The target is the phage gp6-like head-tail connector protein.

Target sequence: MALISTDDAKAYLRVDSADEDATVGILLASAIRLCVDVARLTDDQWTVVNSENTSSDDYTEEELTAIRETMKVAILYACAYLFEHREEADHHALTMTLRSLLFAIREGAFS

Starting binder sequence: SEEELEEYLEEYERIKERYEKNKEIIEEEAEETGESSELLESLLKIVEDTFYITIEDLLEEIEEEEEEEE

This is the structural model for those sequences.
């Protein structure tokens, strides 16, 4: 089961009309791509996170739960932001917020 | 160190590959949903801007590592 469906995104945005299904779909897809980039997840890692019933040698069950919850929050935030601001270019504020939310997930962060 | 620099270079290549893949994914989704070309162009712009911001973030990490080392 995917981490976030189009219906989940519509509920979060409080969109009741089927007229906006295509728009919400592409905004959700874009939000997912942005969050995966900011968190620096590999495609393999994202596949595990996006599949709630999949385990991985890379993560404990507690780590996966935390990552999935954090990714859900970030993705929905980005989706709502894009829904309201998709024609504006205030990407810096969005990226800063996502960096803050996703900091703990970054495996490639150098310290 | 040479190992750390190599790891940053690999991360750069992954970021670039994801950027190119993200463009393909968004283009395919727009095609499947029938969204206007104006929305598609806006989303591709956002993906591009995020790529450059992520690259700048990686460069800042390299600079911070160099400042901590003597």
């Amino acid at each position: 089961m995917a981490l976030i469906s189009t219906d989940d995104a519509k509920a979060y945005l409080r969109v009741d009309s089927a007229d906006e299904d295509a728009t919400v779909g592409i905004l959700l897809a874009s939000a997912i791509r942005l969050c995966v980039d900011v968190a620096r997840l590999t495609d393999d890692q994202w596949t595990v996170v996006n599949s709630e019933n999949t385990s991985s040698d890379d993560y404990t069950e507690e780590e996966l739960t935390a990552i999935r919850e954090t990714m859900k929050v970030a993705i929905l935030y980005a989706c709502a932001y894009l829904f309201e601001h998709r024609e504006e270019a205030d990407h810096h504020a969005l990226t800063m917020t996502l960096r803050s939310l996703l900091f703990a997930i970054r495996e490639g962060a150098f310290s | 160190s040479e190992e750390e620099l190599e790891e940053y270079l690999e991360e750069y290549e992954r970021i670039k590959e994801r950027y190119e893949k993200n463009k393909e994914i968004i283009e395919e989704e727009a095609e499947e949903t029938g969204e206007s070309s104006e929305l598609l162009e806006s989303l591709l712009k956002i993906v591009e801007d995020t790529f450059y911001i992520t690259i700048e973030d990686l460069l800042e990490e390299i600079e911070e590592e160099e400042e901590e080392e003597e």

Every structure and binding outcome here comes from computation, and none from experiment.

Q: True or false: Y8H+I53S makes the starting design a weaker binder of the target.

A: False; predicted binding barely shifts. The start has no reliably modelled position on the target. In the variant, binder H8 on helix 1 finds no lasting partner, and S53 on helix 2 only grazes target T95 and R99. The start remains the running best.

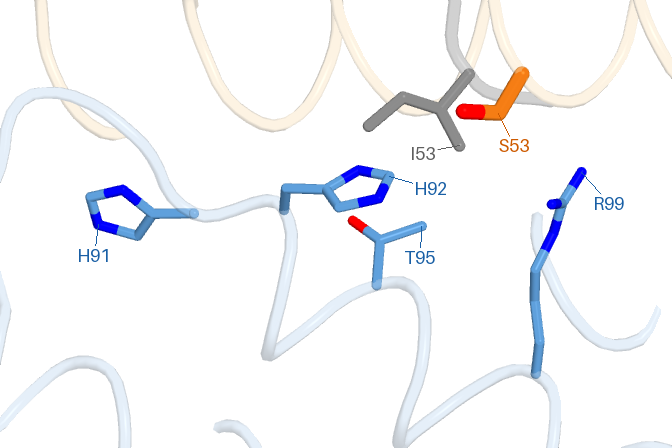
I53S is shown with the old side chain in gray, the new one in orange, and target H91, H92, T95 and R99 in blue. These views use one predicted model apiece and draw its polar contacts as dashes; only those that persist from model to model count as bonds in the text.

Q: Could you check whether R18K+D49E gives the target a stronger partner than the running best?

A: No, an equivalent one in the prediction. The mutations, one on each helix, preserve charge. The binder's placement stays uncertain, leaving no contacts to interpret, and neither is kept.

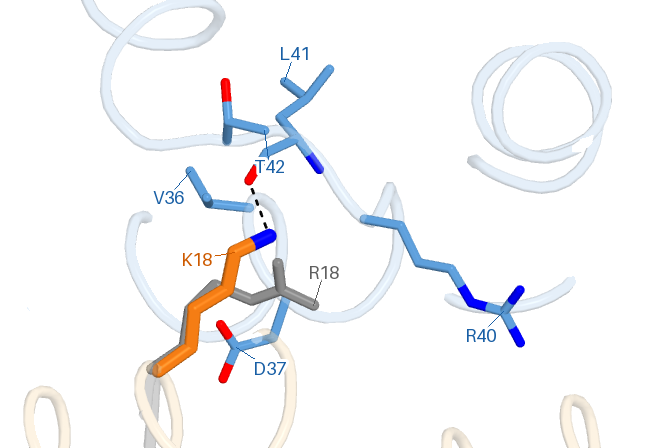
R18K is shown with target V36, D37, R40, L41 and T42.

Q: Real talk, is E4H+E65R bad news for binding?

A: No, the predicted news is neutral. Binder R65, late in helix 2, rests against target F110 and hydrogen-bonds to its backbone, while H4 on helix 1 makes no consistent contact. That foothold appears insufficient, and the start stays in place.

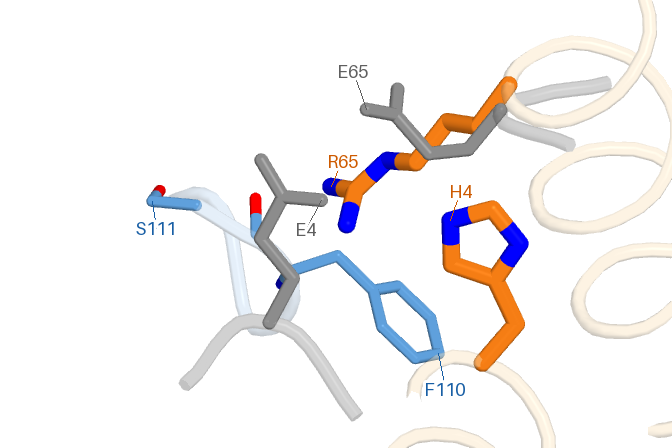
E4H+E65R is shown with target F110 and S111.

Q: In which direction does E4M shift affinity for the target?

A: Neither; predicted affinity is about the same. Methionine, like histidine before it, finds no stable contact from binder position 4, suggesting that this end of helix 1 contributes little. It is not kept.

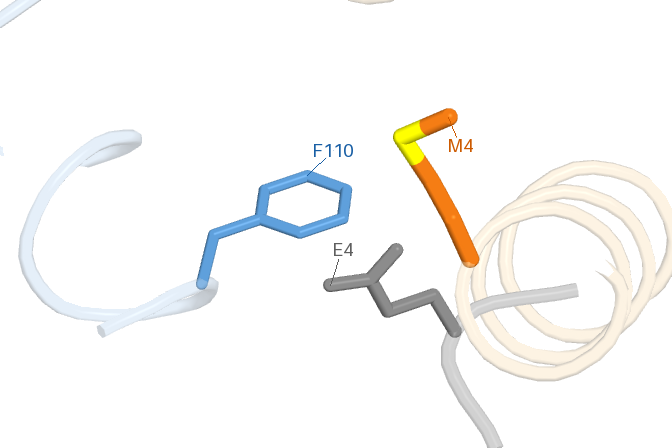
E4M is shown with target F110.

Q: True or false: E35I+I46A weakens binding.

A: False, the design becomes a stronger predicted binder and the running best. It now has a defined placement: binder I35, in the loop, lies against target I26, and A46 on helix 2 nestles against target L34 and H91. Replacing a charge with a hydrophobic group plausibly suits target I26, while a smaller side chain may let the helix approach. Neither mutation can be credited separately here.

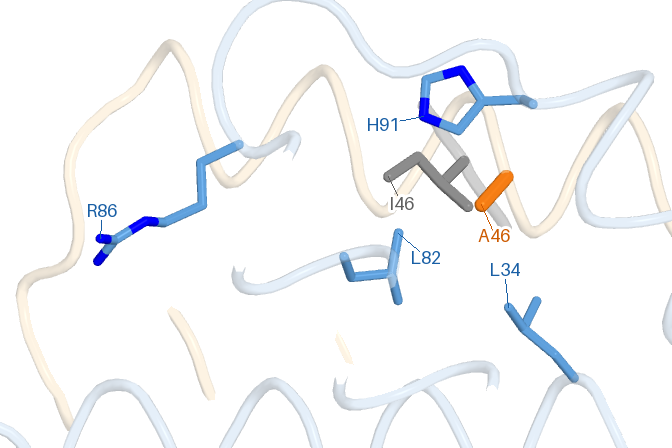
I46A is shown with target L34, L82, R86 and H91.

Q: If you have time, does I26Y+F51I give the target a stronger partner than the running best?

A: No, a weaker one is predicted. On helix 1, binder I26 touches target S30; Y26 adds a hydrogen bond there and reaches target R33. On helix 2, F51I removes a glancing contact with target D37. Binder E29 gains a salt bridge to target R33, but binder N22 loses its hydrogen bond to that arginine, and binder K21 its bridge to target D43. The bulky tyrosine may disturb this polar network, though F51I could also contribute.

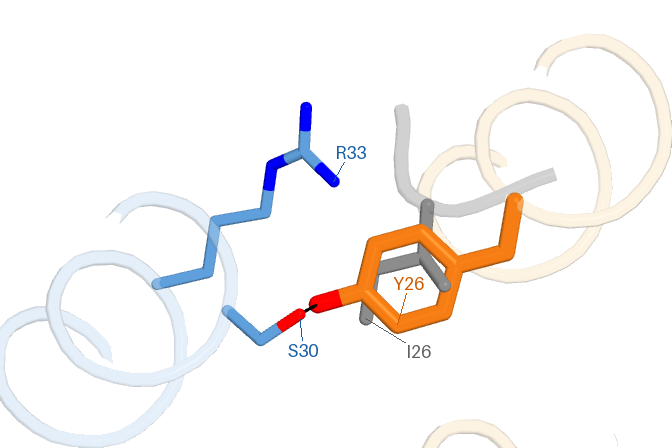
I26Y is shown with target S30 and R33.

Q: Frankly, is D49E+I62Y bad news for binding?

A: No, good news: predicted binding rises, and both helix 2 mutations carry forward. Binder D49 touches target H91, whereas the longer E49 also reaches target H92 and hydrogen-bonds to it. Binder position 62 has no persistent contact before or after. Glutamate's reach is the likelier explanation, though it is not isolated. D49E brings no gain in its earlier pairing with R18K, perhaps because that binder is not yet seated.

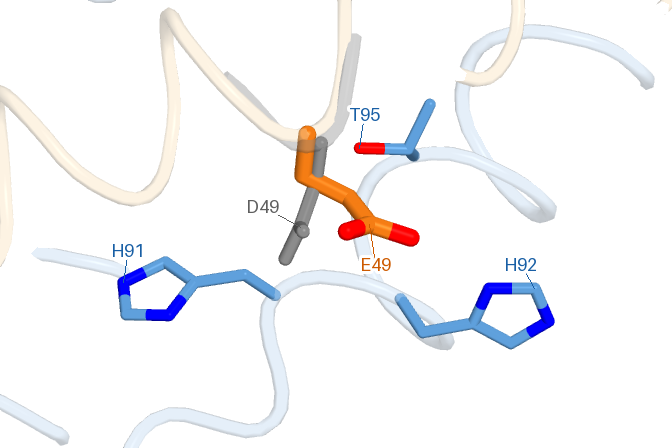
D49E is shown with target H91, H92 and T95.

Q: Which way does E48K move affinity?

A: Neither way; computed affinity is essentially unchanged. Binder position 48, on helix 2, holds no target residue with either charge, which probably explains the tolerance. Binder D57 picks up a contact with target R106, but the running best stands.

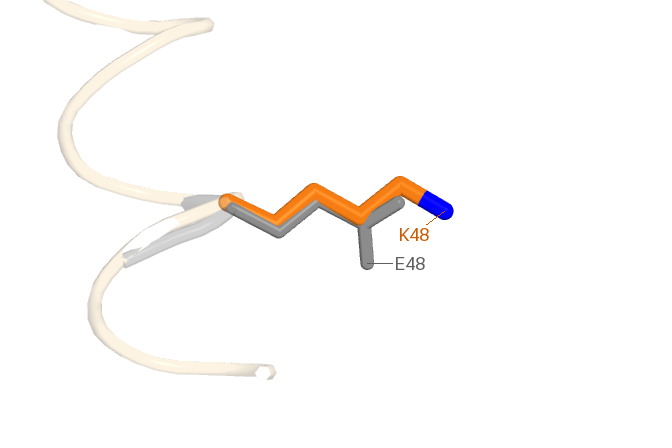
E48K is shown with no target residue near enough to draw.

Q: True or false: A46I makes the design a weaker binder.

A: True, it is predicted to weaken, so alanine stays. The restored isoleucine still meets target L34 and H91 and adds L94, while binder E49 gains target T95. More contact need not mean a better fit: the branched side chain probably crowds a spot where helix 2 runs close to the target. This reversal supports a contribution from the earlier I46A.

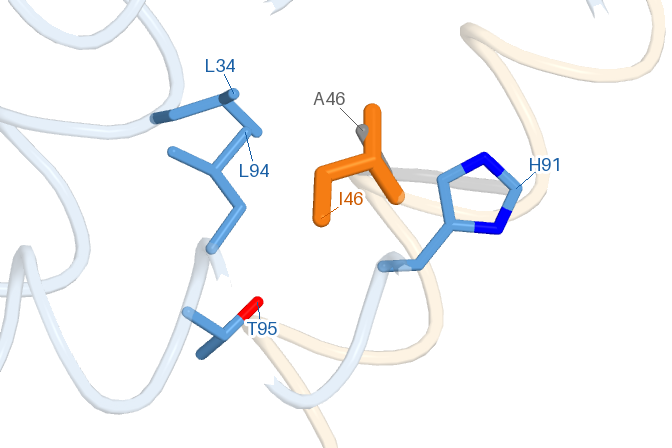
A46I is shown with target L34, H91, L94 and T95.

Q: Could you check whether T54V makes a stronger partner than the running best?

A: Yes, a far stronger one by prediction, and it becomes the running best. Binder T54 on helix 2 only brushes target D37 and R40, while V54 settles against R40. Exchanging a hydroxyl for a methyl preserves size and plausibly suits the arginine's hydrocarbon stem. Salt bridges also form from binder E11 to target R40 and from binder E29 to target R33, which binder I25 now touches. Binder K21 loses its bridge to target D43, but both helices may be better seated overall.

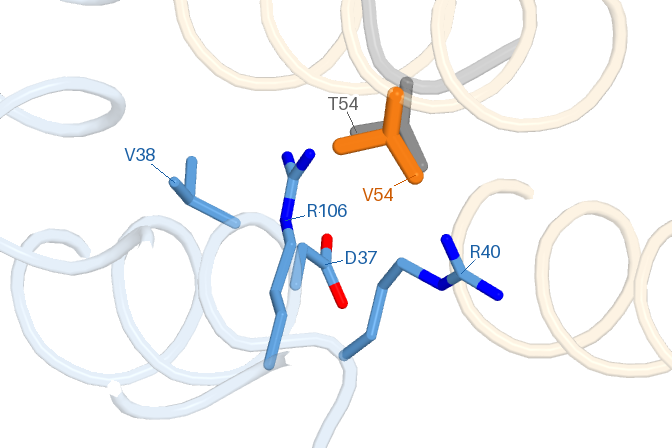
T54V is shown with target D37, V38, R40 and R106.

Q: Real talk, is S42Y+I53Q bad news for binding?

A: Yes, predicted binding suffers greatly. On helix 2, binder S42 hydrogen-bonds to target H91 through both side chain and backbone. Y42 keeps the backbone bond, bonds to the backbone of target L82 and H85, and spreads over neighbouring residues. I53Q trades packing with target T95 and M96 for R99. The salt bridges of binder E11 and E29 vanish, as does binder L39's contact with target L27. Added bulk and lost hydrophobic packing may together unseat the binder.

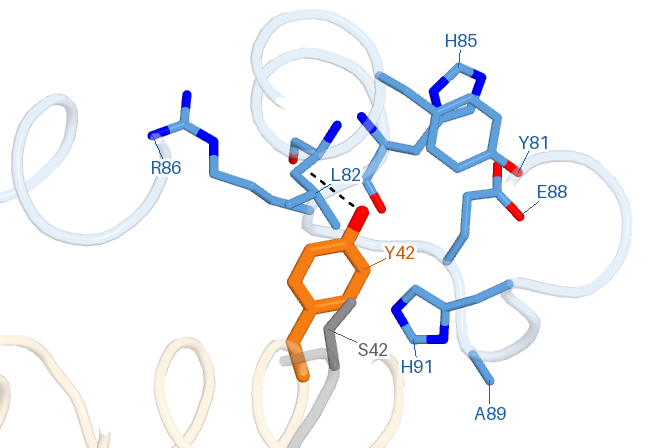
S42Y is shown with target L82, H85, R86, E88 and H91.

Q: In which direction does A46G+V54F shift affinity?

A: Downward; predicted affinity drops steeply. Binder G46 loses target L34 and scarcely reaches H91, while F54 leaves target R40 for D37 and V38. Binder E29's bridge to target R33 also breaks. Glycine may leave a gap and loosen the helix, and phenylalanine may be too large, but their effects cannot be separated.

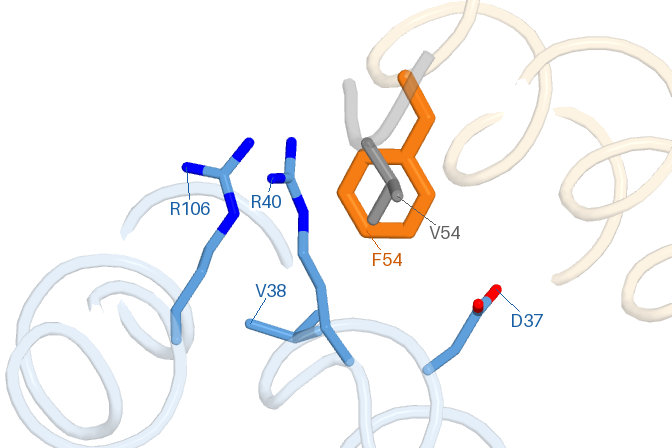
V54F is shown with target D37, V38, R40 and R106.

Q: True or false: I25D+T50V weakens the binder's hold on the target.

A: False, the modelled hold strengthens, and both mutations join the running best. Binder T50 on helix 2 touches only target D37, whereas V50 fits among L34, D37, V38 and T95. On helix 1, I25D reduces packing with target R33 to a light touch, and binder I26 takes up contact with that arginine. Valine's fit in a partly hydrophobic patch is the more apparent explanation, although it is not tested alone.

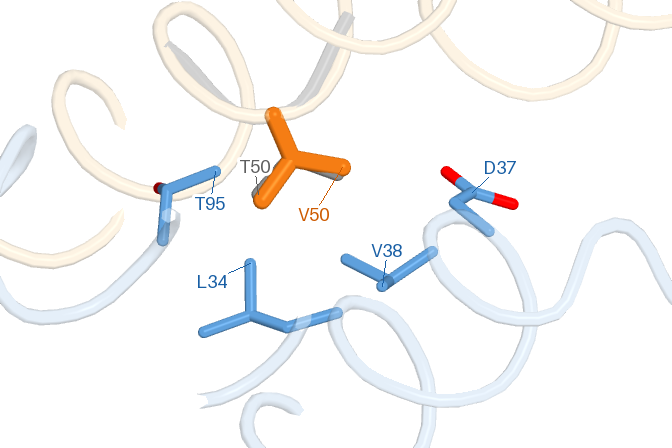
T50V is shown with target L34, D37, V38 and T95.

Q: Would you check whether K21R+S42Y gives the target a stronger partner than the running best?

A: No, the prediction is a weaker one. Binder R21 on helix 1 forms a salt bridge with target D43, where K21 has no regular partner. Y42 again exchanges serine's side-chain bond to target H91 for contacts around L82, H85 and R86. Nearby, binder L39, L43 and K45 lose target L27, S30 and H91 respectively, suggesting that the ring displaces the start of helix 2.

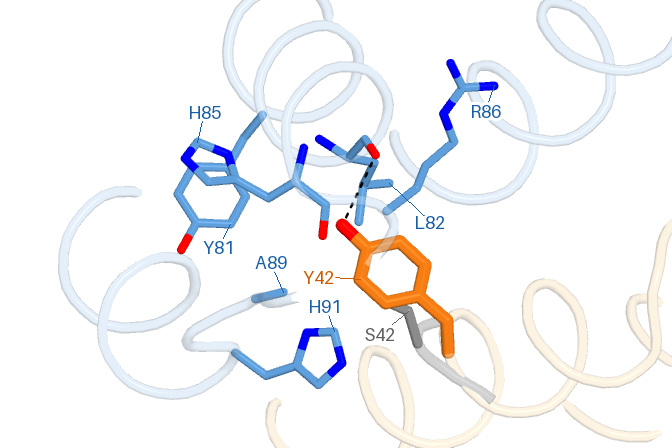
S42Y is shown with target L82, H85, R86, A89 and H91.

Q: Honestly, is E29I+T33L bad news for binding?

A: Yes, computed binding suffers badly. In the running best, binder E29 lies against target I26 and pairs with R33, while binder T33 touches target A22. With both helix 1 mutations, the binder can no longer be placed reliably. Losing the salt bridge is a plausible cause, but there are no new contacts to confirm it or to exclude a role for leucine.

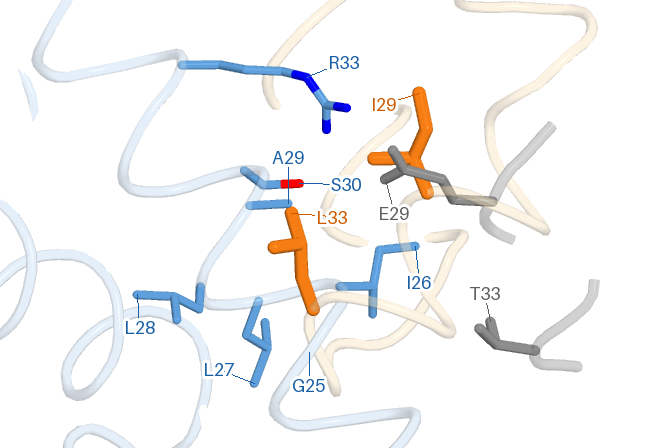
E29I+T33L is laid onto the earlier design's pose, with target I26, A29, S30 and R33.

Q: Which way does D25N+E29R shift affinity?

A: Downward, and the predicted drop is large. Binder N25 loses aspartate's faint contact with target R33. Binder R29 touches target G25 and I26 but cannot pair with R33, which may repel it. Farther along helix 1, binder R14 lets go of target R40, L41 and T42. Both variants that replace E29 fare much worse, suggesting that its negative charge matters, though each carries another mutation.

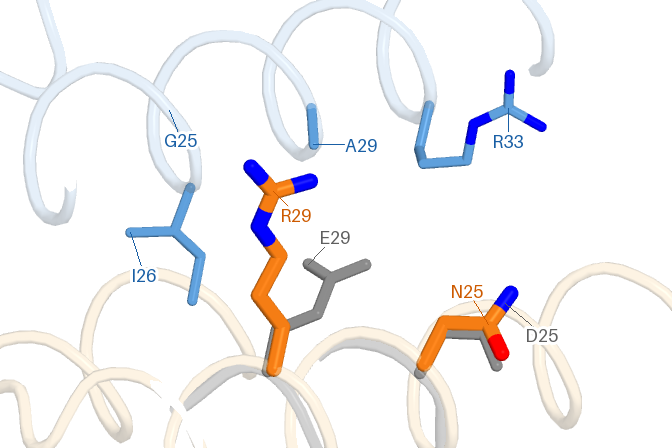
D25N+E29R is shown with target G25, I26, A29 and R33.

Q: True or false: S42Y+E65A makes the design a weaker binder.

A: True, predicted binding weakens. Binder Y42 again lies across target L82, H85 and R86 without serine's side-chain bond to H91, and E65A removes contact with target F110. Either could hurt. Still, every variant containing S42Y falls behind and separates binder L39 from target L27, pointing to tyrosine as a shared problem.

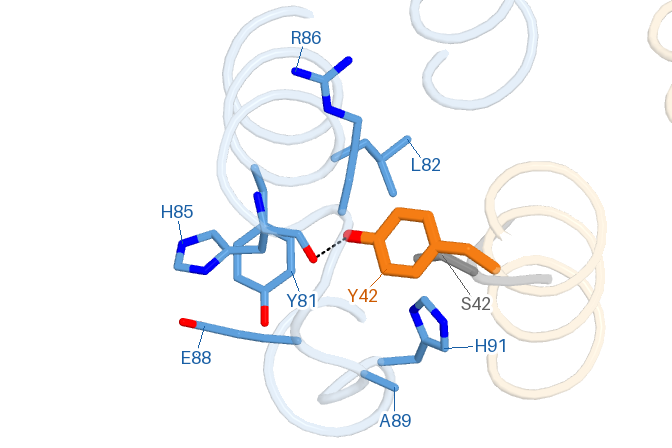
S42Y is shown with target Y81, L82, H85, R86, A89 and H91.

Q: Could you check whether R18F+D57S offers the target a stronger partner than the running best?

A: No, a far weaker one is predicted. Binder R18 on helix 1 forms salt bridges with target D37 and D43, and binder D57 on helix 2 does so with target R99 and R106. The uncharged replacements cannot supply these, and the variant has no dependable placement. Charge pairing probably anchors the helices, though each position's share is unknown.

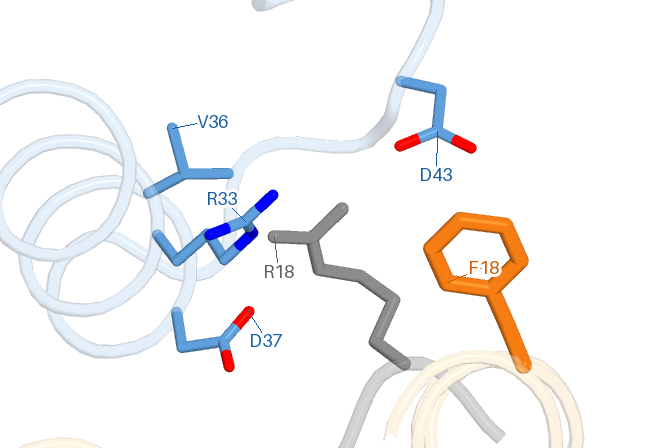
R18F is laid onto the earlier design's pose, with target R33, V36, D37 and D43.

Q: Which design is best overall?

A: The one carrying I25D+E35I+I46A+D49E+T50V+T54V+I62Y. It is predicted to bind far better than the start, with a confidently modelled interface.

Final binder sequence: SEEELEEYLEEYERIKERYEKNKEDIEEEAEETGISSELLESLLKAVEEVFYIVIEDLLEEYEEEEEEEE

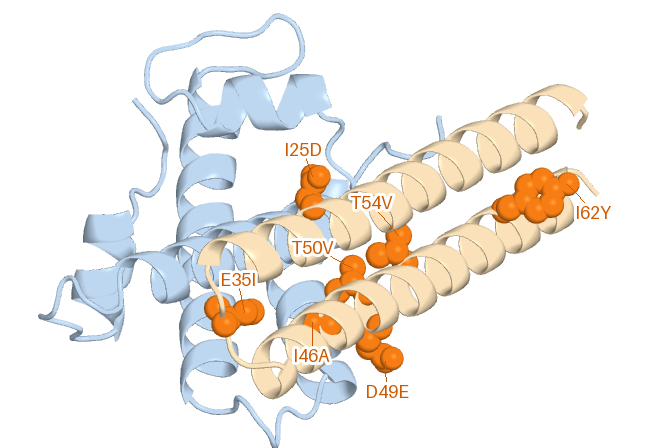
The final complex has the target in pale blue and the binder in pale orange, with side chains that differ from the start as orange spheres.

Q: What does this target want from a binder?

A: The predictions favor compact nonpolar side chains along binder helix 2: A46 against target L34 and H91, V50 among target L34, D37, V38 and T95, and V54 against target R40. Single mutations support A46 and V54 directly. Binder I35 and L39 extend the packing to target I26 and L27, and binder I53 covers target T95 and M96.

Around this core, they favor complementary charges: binder R18 for target D37 and D43, binder E29 for target R33, binder D57 for target R99 and R106, and binder E11 and E61 for target R40. The binder's small S42 and longer E49 supply hydrogen bonds to target H91 and H92 respectively.

The predictions disfavor extra bulk at binder position 46. With less certainty, because the mutations come in pairs, they also disfavor aromatic rings at 26, 42 and 54, glycine at 46, glutamine at 53, and losing the charges at 18, 29 and 57. Close fit and matched charge appear to matter more than a large side chain that touches more of the target.